# Substitutions in an antibody Fv against a DUF4296 domain-containing protein

The target's only tryptophan sat in a helical part of the binding site, with acidic and hydrophobic side chains nearby. The target was a DUF4296 domain-containing protein from unclassified Ignavibacteria (possibly just one domain of it), and the binder was an antibody Fv.

Target sequence: MKLYFNKSSPAIFFTFVLFLCFNCSKEKIIEEDKLVLIYSDMLVAQDTINLSAAGLDSLRDAVLNKYDVNEQLYKTTLDYYNQDPDKWEVFFDKVIVHVGSLRKKPG

Starting Fv: VH: EVQLVESGGGLVQPGGSLRLSCAASGFLFDFYAMNWVRQAPGKGLEWVSWIFPKGGETYYADSVKGRFTISRDNAKNSLSLQMNSLRDEDTAVYYCAREALLGYTLPMDVWGQGTTVTVSS VL: DIQMTQSPSSVSASVGDRVTITCRASQGIDINVAWYQQKPGKAPKFLIYAASNLHSGVPSRFSGSGSGTDFTLTISSLQPEDFATYYCLQTYSFPRTFGGGTKVEIK

Predicted structure:
Amino acid sequence: MKLYFNKSSPAIFFTFVLFLCFNCSKEKIIEEDKLVLIYSDMLVAQDTINLSAAGLDSLRDAVLNKYDVNEQLYKTTLDYYNQDPDKWEVFFDKVIVHVGSLRKKPG
Amino acid sequence: EVQLVESGGGLVQPGGSLRLSCAASGFLFDFYAMNWVRQAPGKGLEWVSWIFPKGGETYYADSVKGRFTISRDNAKNSLSLQMNSLRDEDTAVYYCAREALLGYTLPMDVWGQGTTVTVSS
Amino acid sequence: DIQMTQSPSSVSASVGDRVTITCRASQGIDINVAWYQQKPGKAPKFLIYAASNLHSGVPSRFSGSGSGTDFTLTISSLQPEDFATYYCLQTYSFPRTFGGGTKVEIK
């Protein structure tokens, strides 16, 4: 069971595999730890904004601007991850870890 | 406003097929894993299936494995459940439910109102 | 598979009563429990996540506690709108499993 689905799983040791796949690409992409912050901020922020289609576009743009990331770099990064479903799985496990650390037991 | 709306339920004979749909709006659909959960008349809740936010990876309850297929179309903000080889025990209200990322615990925080499937001779 | 044993299956109570509902997991699941309220003909309503955190808009008379295998939902002073069936859900592993439900009825 992967971390996203089962929290009893051992720590993920995919660093070397991801590094090899990363070296096969010439495209500039967002660093994974930064992309985790971007996704996590979008998830947290959507709870506080009117969620019309226009509101969702504005939320995405505001978060990208916060991290000084343009739309093209963002799209290129998502295309890189779309090439391999295992990249998405590892990535979302990191997002779950990060969002979970933000939502500790409330006071 | 976050909404999930199921459709496609109806009356079907045993051995038949039916395709359920769930329309999502008001949230970043491709950021969330999605579930189907069913409830037979007068019974409790039973988890049916789950799909990863970007699609591809899926899980099924043993009672439906091999007969049901969960899928999603992230461009259309839709979730589907293809149900084949239907049995009397599949008679239930079927809910789609969003899996939130709250404190690592992954609750089903948003539910549709359900669509009814009746499998009867 | 993780079994969630919910008790009691029903409880008769009066307005103002303190009601306690328990779920026991067949193995340790840390705090991976959510609680739901369901009224006849309606979808389940999300109440509590991570064993003890109230979802936005849930009245403060609801509380949850527990970790590991034993979890409780408590309604400190039962109100007329609280007569419903309550379910726990574990999300520690697949398959996801619900408790059998607890029907809270007017005495």

All structures and binding outcomes here were predicted by computer, and none was measured. Numbering runs sequentially along each chain and follows no antibody scheme.

## Variant 1: heavy-chain P53->N / light-chain S93->P

Heavy-chain P53, in CDR-H2, rested against target Y4 and F92, while light-chain S93, in CDR-L3, grazed target N6. Predicted binding was greatly reduced relative to the start, which was kept.

The variant could not be placed reliably on the target. Removing a proline from one loop and adding one to another may have disturbed the shape of either.

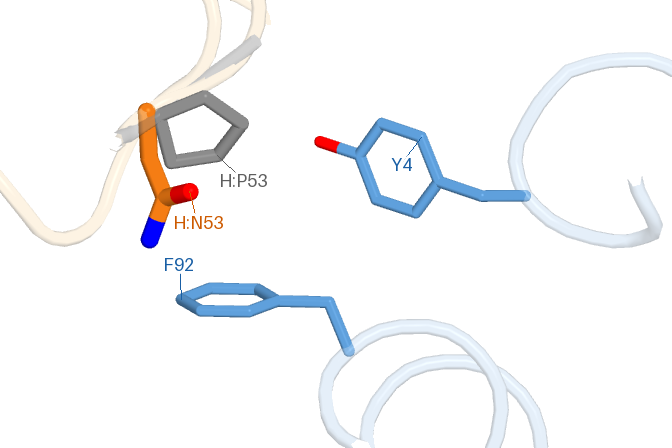
Heavy-chain P53->N, laid onto the earlier pose, with the old side chain in gray, the new one in orange and target Y4 and F92 in blue. Only one of the repeated predictions is pictured each time, with dashes for its possible hydrogen bonds; only those that persist from model to model count as bonds in the text.

## Variant 2: heavy-chain E57->R / A100->K

Heavy-chain E57, in CDR-H2, lay against target F5 and near the like charge of target E89. Heavy-chain A100, in CDR-H3, had no consistent partner. The pair gave a large predicted gain and became the best design so far.

Heavy-chain R57 formed a salt bridge with target E89, as did heavy-chain K100 with target D47. The pose shifted, bringing heavy-chain L101 against target V99 and breaking the hydrogen bond from heavy-chain Y32 to target Q46. Better charge matching probably explained the gain, though neither substitution was tested alone.

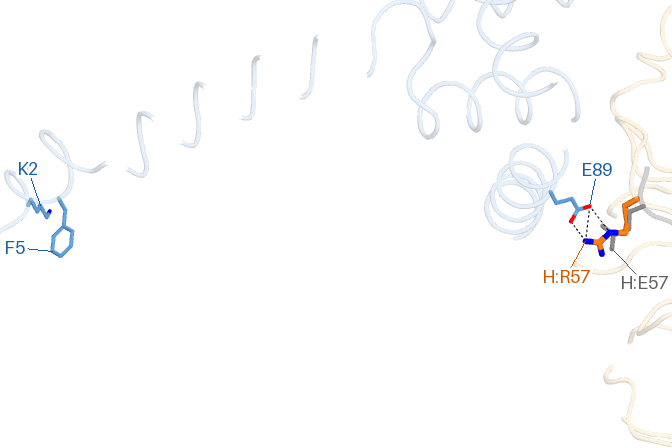
Heavy-chain E57->R with target K2, F5 and E89.

## Variant 3: heavy-chain R57->Q / Y104->H

Heavy-chain R57 paired with target E89. Heavy-chain Y104, in CDR-H3, lay on target G100 and hydrogen-bonded to the backbone there and at target S101. Predicted binding was reduced, and neither substitution was kept.

The glutamine only brushed target E89, and the histidine found no stable contact. Losing the charge pair, the tyrosine's contacts or both could have been responsible.

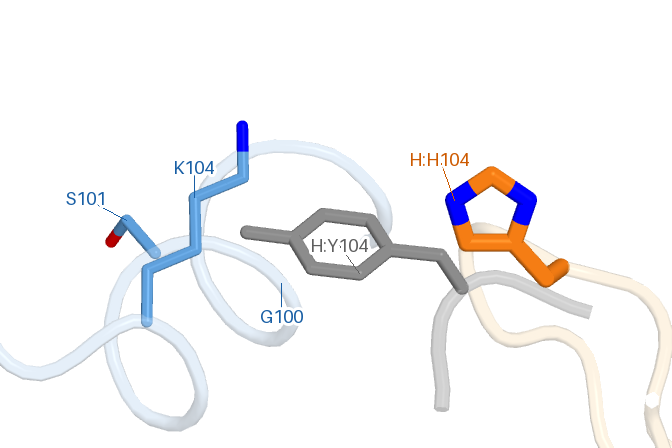
Heavy-chain Y104->H with target G100, S101 and K104.

## Variant 4: heavy-chain R57->N / L101->V

Asparagine replaced the arginine paired with target E89, and valine replaced the CDR-H3 leucine that touched target I96 and V99. A large predicted loss ruled the variant out.

No dependable pose emerged. Valine may have been too short for the hydrophobic patch, but its effect could not be separated from that of removing the charge.

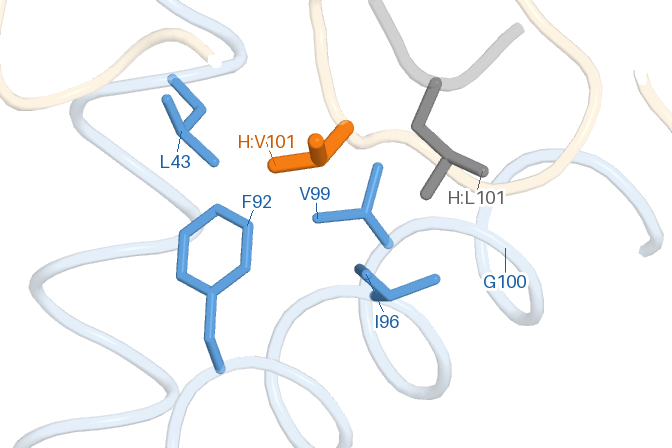
Heavy-chain L101->V with target L43, F92, I96 and V99.

## Variant 5: heavy-chain K54->M / Y104->G

Heavy-chain K54, in CDR-H2, lay among target Y39, W88 and F92 and hydrogen-bonded to that tyrosine. Heavy-chain Y104 met the target backbone at G100 and S101. Predicted binding fell sharply, so the best design so far stood.

Methionine kept the aromatic neighbours without the hydrogen bond, and glycine scarcely reached target R103. The lost polar contacts may have contributed, as may a more flexible CDR-H3.

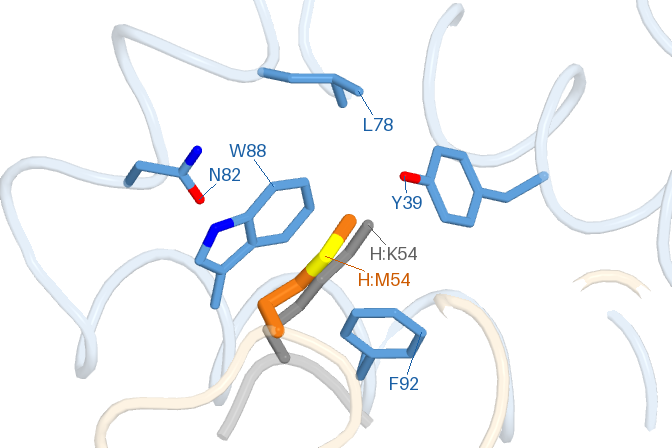
Heavy-chain K54->M with target Y39, W88 and F92.

## Variant 6: heavy-chain F27->L / R57->W

Heavy-chain F27, in CDR-H1, made glancing contact with target Q46 and L56, while heavy-chain R57 held its salt bridge to target E89. The result was a large predicted loss, and the pair was dropped.

In a shifted pose, leucine remained peripheral and tryptophan hardly met target E89. A bulky, neutral ring was probably a poor match for this acidic spot.

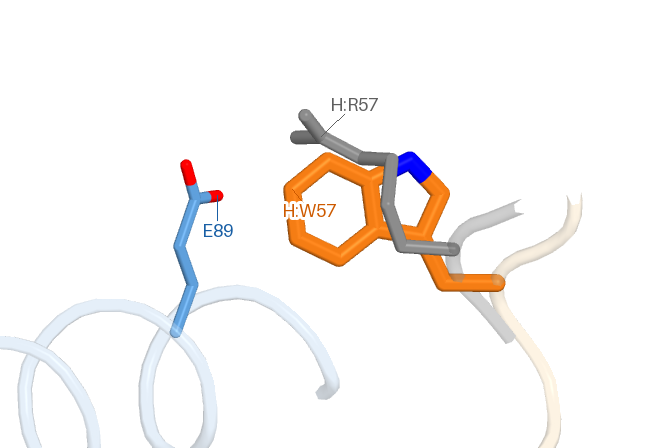
Heavy-chain R57->W with target E89.

## Variant 7: heavy-chain F31->Y / K54->Y

Heavy-chain F31, in CDR-H1, nestled against target Y39, M42 and L43, and heavy-chain K54 contacted target Y39, W88 and F92. With tyrosine at both positions, predicted binding was much reduced, and neither was retained.

The pose was too uncertain to interpret. One possibility is that an added hydroxyl and an added ring crowded the space around target Y39.

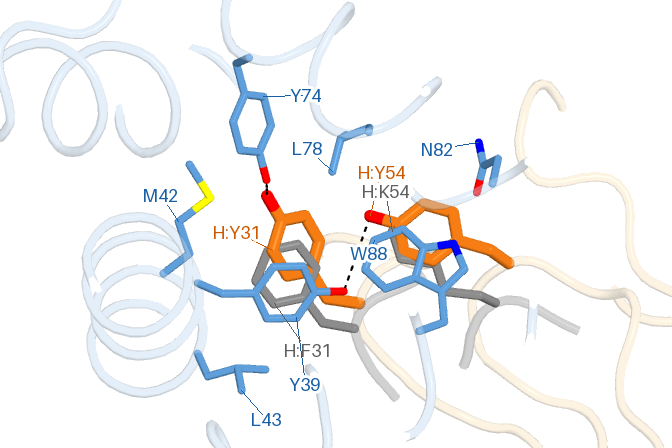
Heavy-chain F31->Y / K54->Y with target Y39, M42, L43 and W88.

## Variant 8: heavy-chain L101->I / Y104->S

Heavy-chain L101 touched target I96 and V99, and heavy-chain Y104 hydrogen-bonded to the backbone of target G100 and S101. Predicted binding improved, making this the best design so far.

Isoleucine kept the same hydrophobic partners, while serine just skimmed target G100. The pose moved, and heavy-chain Y32 regained its hydrogen bond to target Q46. The replaced tyrosine's bonds were thus dispensable in this combination, perhaps because a branched isoleucine and a smaller neighbour let the loop settle better.

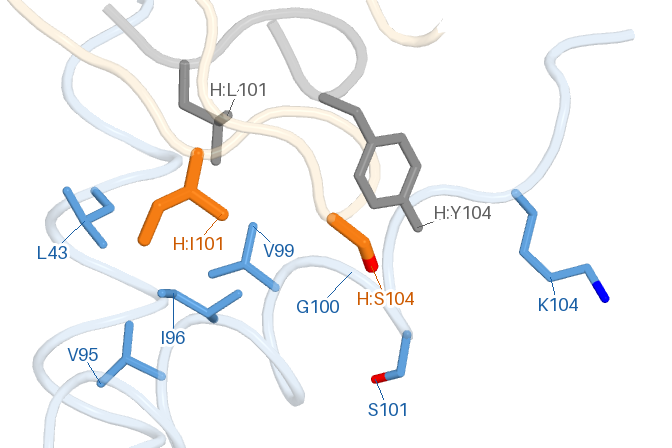
Heavy-chain L101->I / Y104->S with target I96, V99, G100 and S101.

## Variant 9: heavy-chain K100->R / light-chain N32->M

Heavy-chain K100 formed a salt bridge with target D47, whereas light-chain N32, in CDR-L1, had no steady partner at this stage. Predicted binding was essentially unchanged, and the pair was not adopted.

Arginine preserved the bridge and also lay against target D47, while methionine stayed unengaged. Either positive side chain seemed able to serve this aspartate.

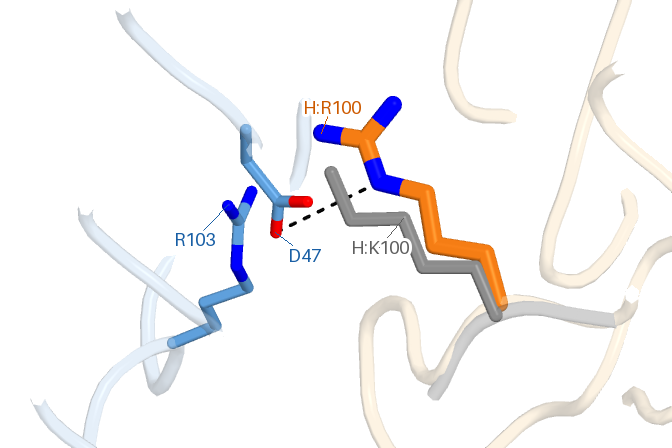
Heavy-chain K100->R with target D47 and R103.

## Variant 10: heavy-chain L28->D / K54->Q

Heavy-chain L28, in CDR-H1, covered target M42, Q46 and L56, with a backbone hydrogen bond to that glutamine. Heavy-chain K54 still sat among target Y39, W88 and F92. The variant suffered a large predicted loss and was set aside.

It had no trustworthy pose. Placing a charged aspartate on a largely hydrophobic surface was a plausible cost, although the pair did not isolate it.

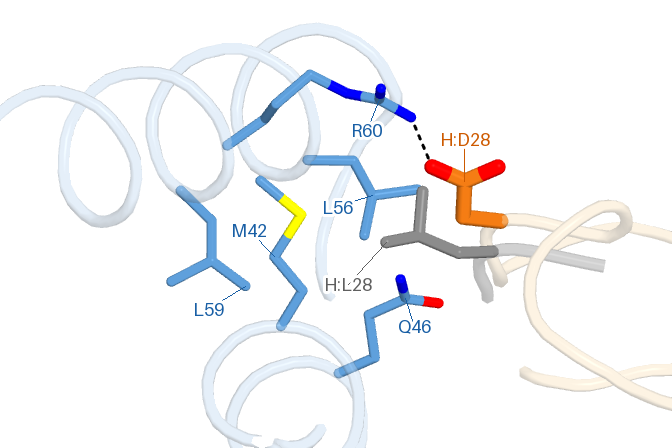
Heavy-chain L28->D with target M42, Q46, L56 and R60.

## Variant 11: heavy-chain R57->N / K100->L

Heavy-chain R57 and K100 were paired with target E89 and D47, respectively. Predicted binding dropped far below that of the best design so far.

Asparagine hydrogen-bonded to target E89, and leucine lay against target D47. Heavy-chain Y32 switched its hydrogen bond from target Q46 to D47, and heavy-chain K54 lost its packing against target Y39. The neutral contacts apparently could not replace the charge pairing, and leucine may have shielded the aspartate from water without balancing its charge.

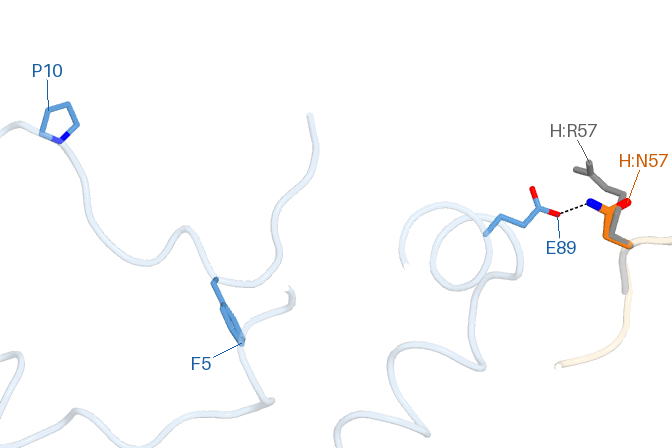
Heavy-chain R57->N with target F5, P10 and E89.

## Variant 12: heavy-chain F27->H / F31->Q

Heavy-chain F27 lightly touched target Q46 and L56, while heavy-chain F31 sat against target Y39, M42 and L43. Replacing them brought a large predicted loss, so both phenylalanines stayed.

No reliable complex was predicted. The glutamine was the likelier cause, since it put a polar amide where the more engaged ring had met a hydrophobic patch.

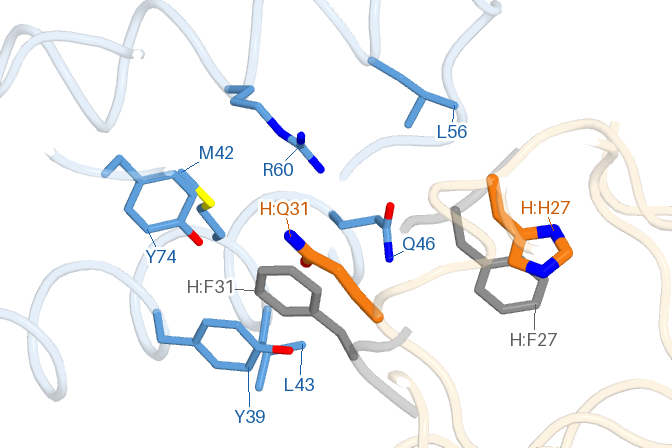
Heavy-chain F27->H / F31->Q with target Y39, M42, L43, Q46 and L56.

## Variant 13: heavy-chain G26->H / G103->W

Heavy-chain G26, in CDR-H1, grazed target L51 and L56, and heavy-chain G103, in CDR-H3, just reached target R103. Predicted binding stayed about the same, and the glycines were kept.

The pose shifted, with histidine against target S52 and tryptophan against target R103. These added contacts brought no net benefit, possibly because they lay at the edge of the site.

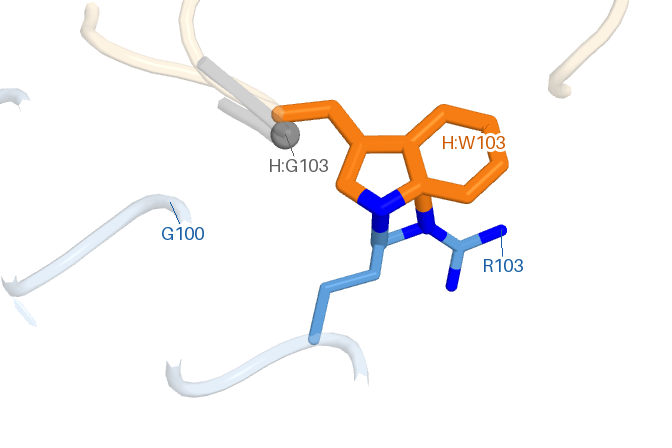
Heavy-chain G103->W with target G100 and R103.

## Variant 14: heavy-chain F31->M / K54->Q

Heavy-chain F31 contacted target Y39, M42 and L43. Heavy-chain K54 hydrogen-bonded to the same tyrosine and lay against it and target W88 and F92. This pair produced a predicted gain and was carried forward.

Methionine kept the ring's partners and added a backbone hydrogen bond to target Y39, while glutamine rested on target W88 alone. In the shifted pose, new salt bridges joined heavy-chain D30 to target R60 and heavy-chain R57 to target D86.

In exchange, heavy-chain L28 left target M42, heavy-chain F52 left target E89, and heavy-chain Y32 lost its hydrogen bond to target Q46. Heavy-chain K100 also came near the like charge of target R103. The two flexible side chains may have permitted a fit whose new polar contacts outweighed these costs.

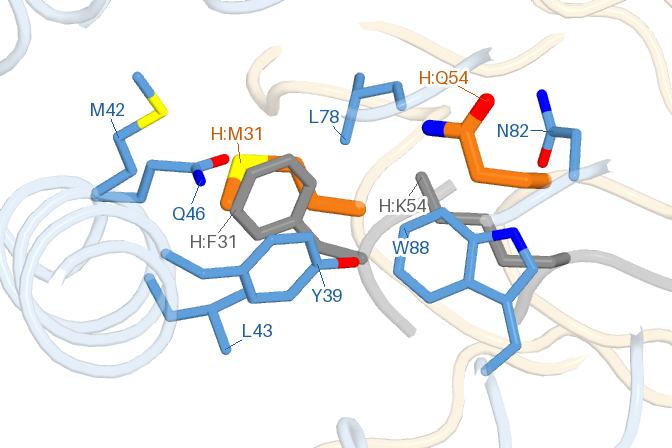
Heavy-chain F31->M / K54->Q with target Y39, M42, L43 and W88.

## Variant 15: heavy-chain Y32->L / Q54->V

Heavy-chain Y32, in CDR-H1, spanned target L43 and Q46, and heavy-chain Q54 touched target W88. Predicted binding was reduced, leaving the best design so far in place.

Leucine reached only target L43, valine met target N82 and W88, and heavy-chain K100 no longer lay against target R103. Lost coverage of target Q46 was a plausible cause, though valine may have contributed.

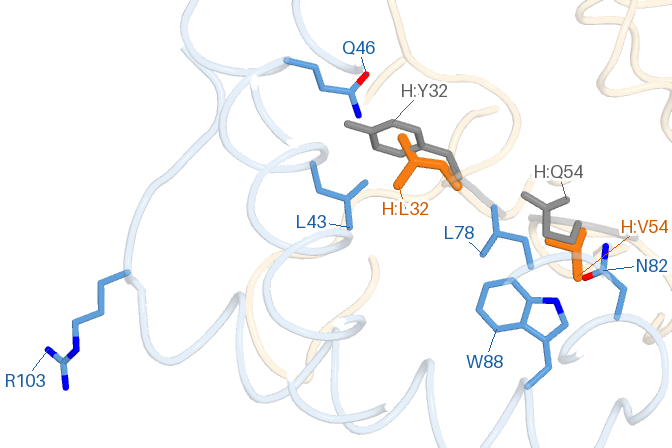
Heavy-chain Y32->L / Q54->V with target L43, Q46, N82 and W88.

## Variant 16: heavy-chain R57->T / S104->A

Heavy-chain R57 now bridged to target D86 and E89, while heavy-chain S104 brushed target I96, V97 and G100. There was no clear predicted gain or loss, and the variant was not taken forward.

Threonine settled against target F5, and alanine made faint contact with target M1, L3, I96 and G100. Heavy-chain K100 lost its packing against target R103. The contacts did not fully explain why the salt bridges were expendable, although the new packing may have compensated.

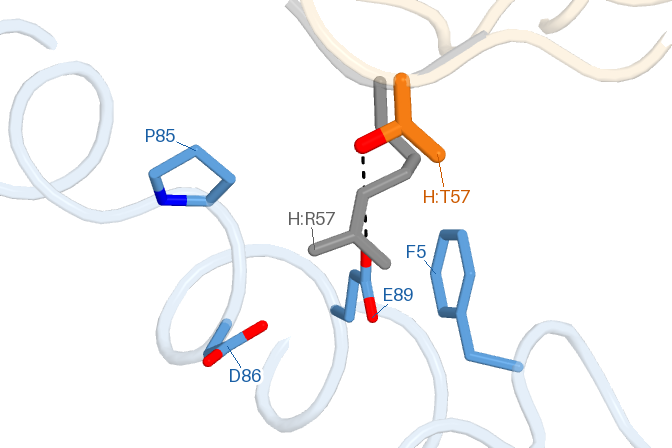
Heavy-chain R57->T with target F5, D86 and E89.

## Variant 17: heavy-chain L28->Q / light-chain N53->D

Heavy-chain L28 lay against target Q46 and L56, with a backbone hydrogen bond to the former. Light-chain N53, in CDR-L2, skimmed target K105 and P106. A predicted loss followed, and neither substitution was kept.

Glutamine retained the leucine's contacts and added hydrogen bonds to target R60 and the backbone of target L56, while aspartate had no lasting contact. The extra bonds may not have repaid the cost of taking a polar amide out of water, and the light-chain charge could also have mattered.

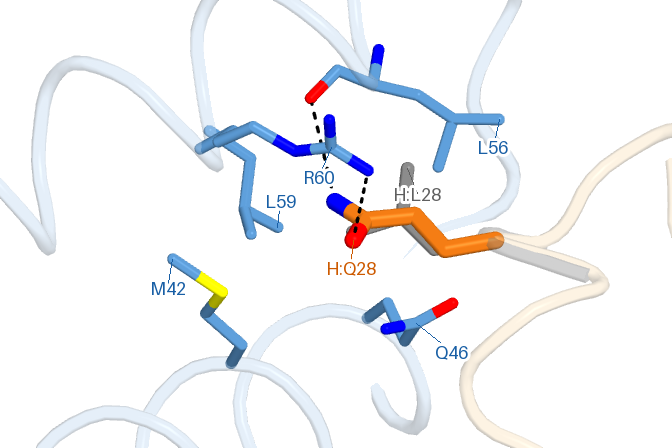
Heavy-chain L28->Q with target Q46, L56 and R60.

## Variant 18: heavy-chain Y32->S / light-chain N53->Q

Heavy-chain Y32 covered target L43 and Q46, and light-chain N53 only just met target K105 and P106. Predicted binding was reduced, and the pair was discarded.

Neither new residue held a steady contact. As the pose shifted, heavy-chain L28 regained target M42, but heavy-chain M31 lost its backbone hydrogen bond to target Y39 and heavy-chain K100 its packing against target R103. Serine was probably too small to stand in for the ring.

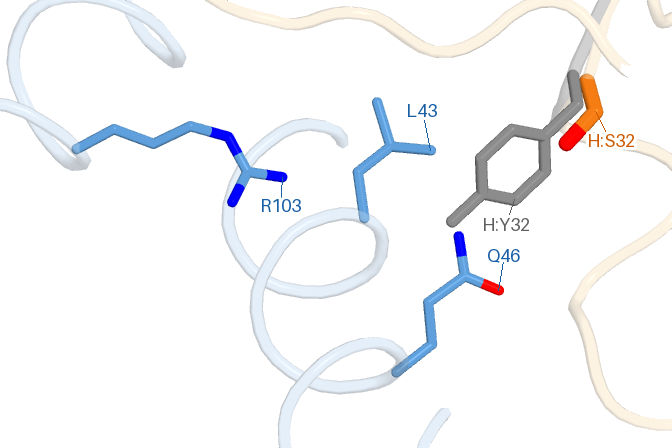
Heavy-chain Y32->S with target L43, Q46 and R103.

## The best design overall

Variant 14 ranked highest, with a large predicted gain over the start and a confidently modelled interface. It carried heavy-chain F31->M / K54->Q / E57->R / A100->K / L101->I / Y104->S and an unaltered light chain.

Final Fv: VH: EVQLVESGGGLVQPGGSLRLSCAASGFLFDMYAMNWVRQAPGKGLEWVSWIFPQGGRTYYADSVKGRFTISRDNAKNSLSLQMNSLRDEDTAVYYCAREKILGSTLPMDVWGQGTTVTVSS VL: DIQMTQSPSSVSASVGDRVTITCRASQGIDINVAWYQQKPGKAPKFLIYAASNLHSGVPSRFSGSGSGTDFTLTISSLQPEDFATYYCLQTYSFPRTFGGGTKVEIK

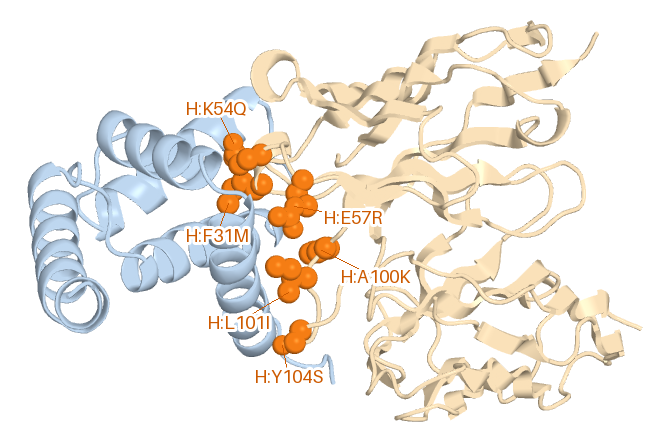
The whole final complex, with the target in pale blue, the binder in pale orange and side chains that differ from the start as orange spheres.

## What the predictions favored for this target

The heavy chain carried the final interface. Because substitutions came in pairs, the preferences at single positions remained inferences.

On the surface formed by target Y39, M42, L43, Q46 and L56, the predictions favored hydrophobic or aromatic side chains: heavy-chain L28, M31 and Y32. Target W88 and F92 were covered by heavy-chain F52 and P53, with heavy-chain Q54 alongside, favored together with M31. Heavy-chain I101 supplied a branched aliphatic side chain for target F92, V95, I96 and V99, and with it a small serine or alanine sufficed at heavy-chain 104.

Around that packing, the predictions favored complementary charges: lysine or arginine at heavy-chain 100 for target D47, and heavy-chain D30 for target R60. Arginine at heavy-chain 57 suited target D86 and E89, although threonine did about as well in one combination.

The changes to avoid, each part of a predicted loss, were all tested in the company of another. In the heavy chain they included polar residues at 28, glutamine or tyrosine at 31, smaller side chains at 32, asparagine at 53, tryptophan at 57, leucine at 100, valine at 101 and glycine at 104. Extra contacts alone did not improve predicted binding, which fared best with well-fitted nonpolar side chains on the target's helices and opposite charges beside them.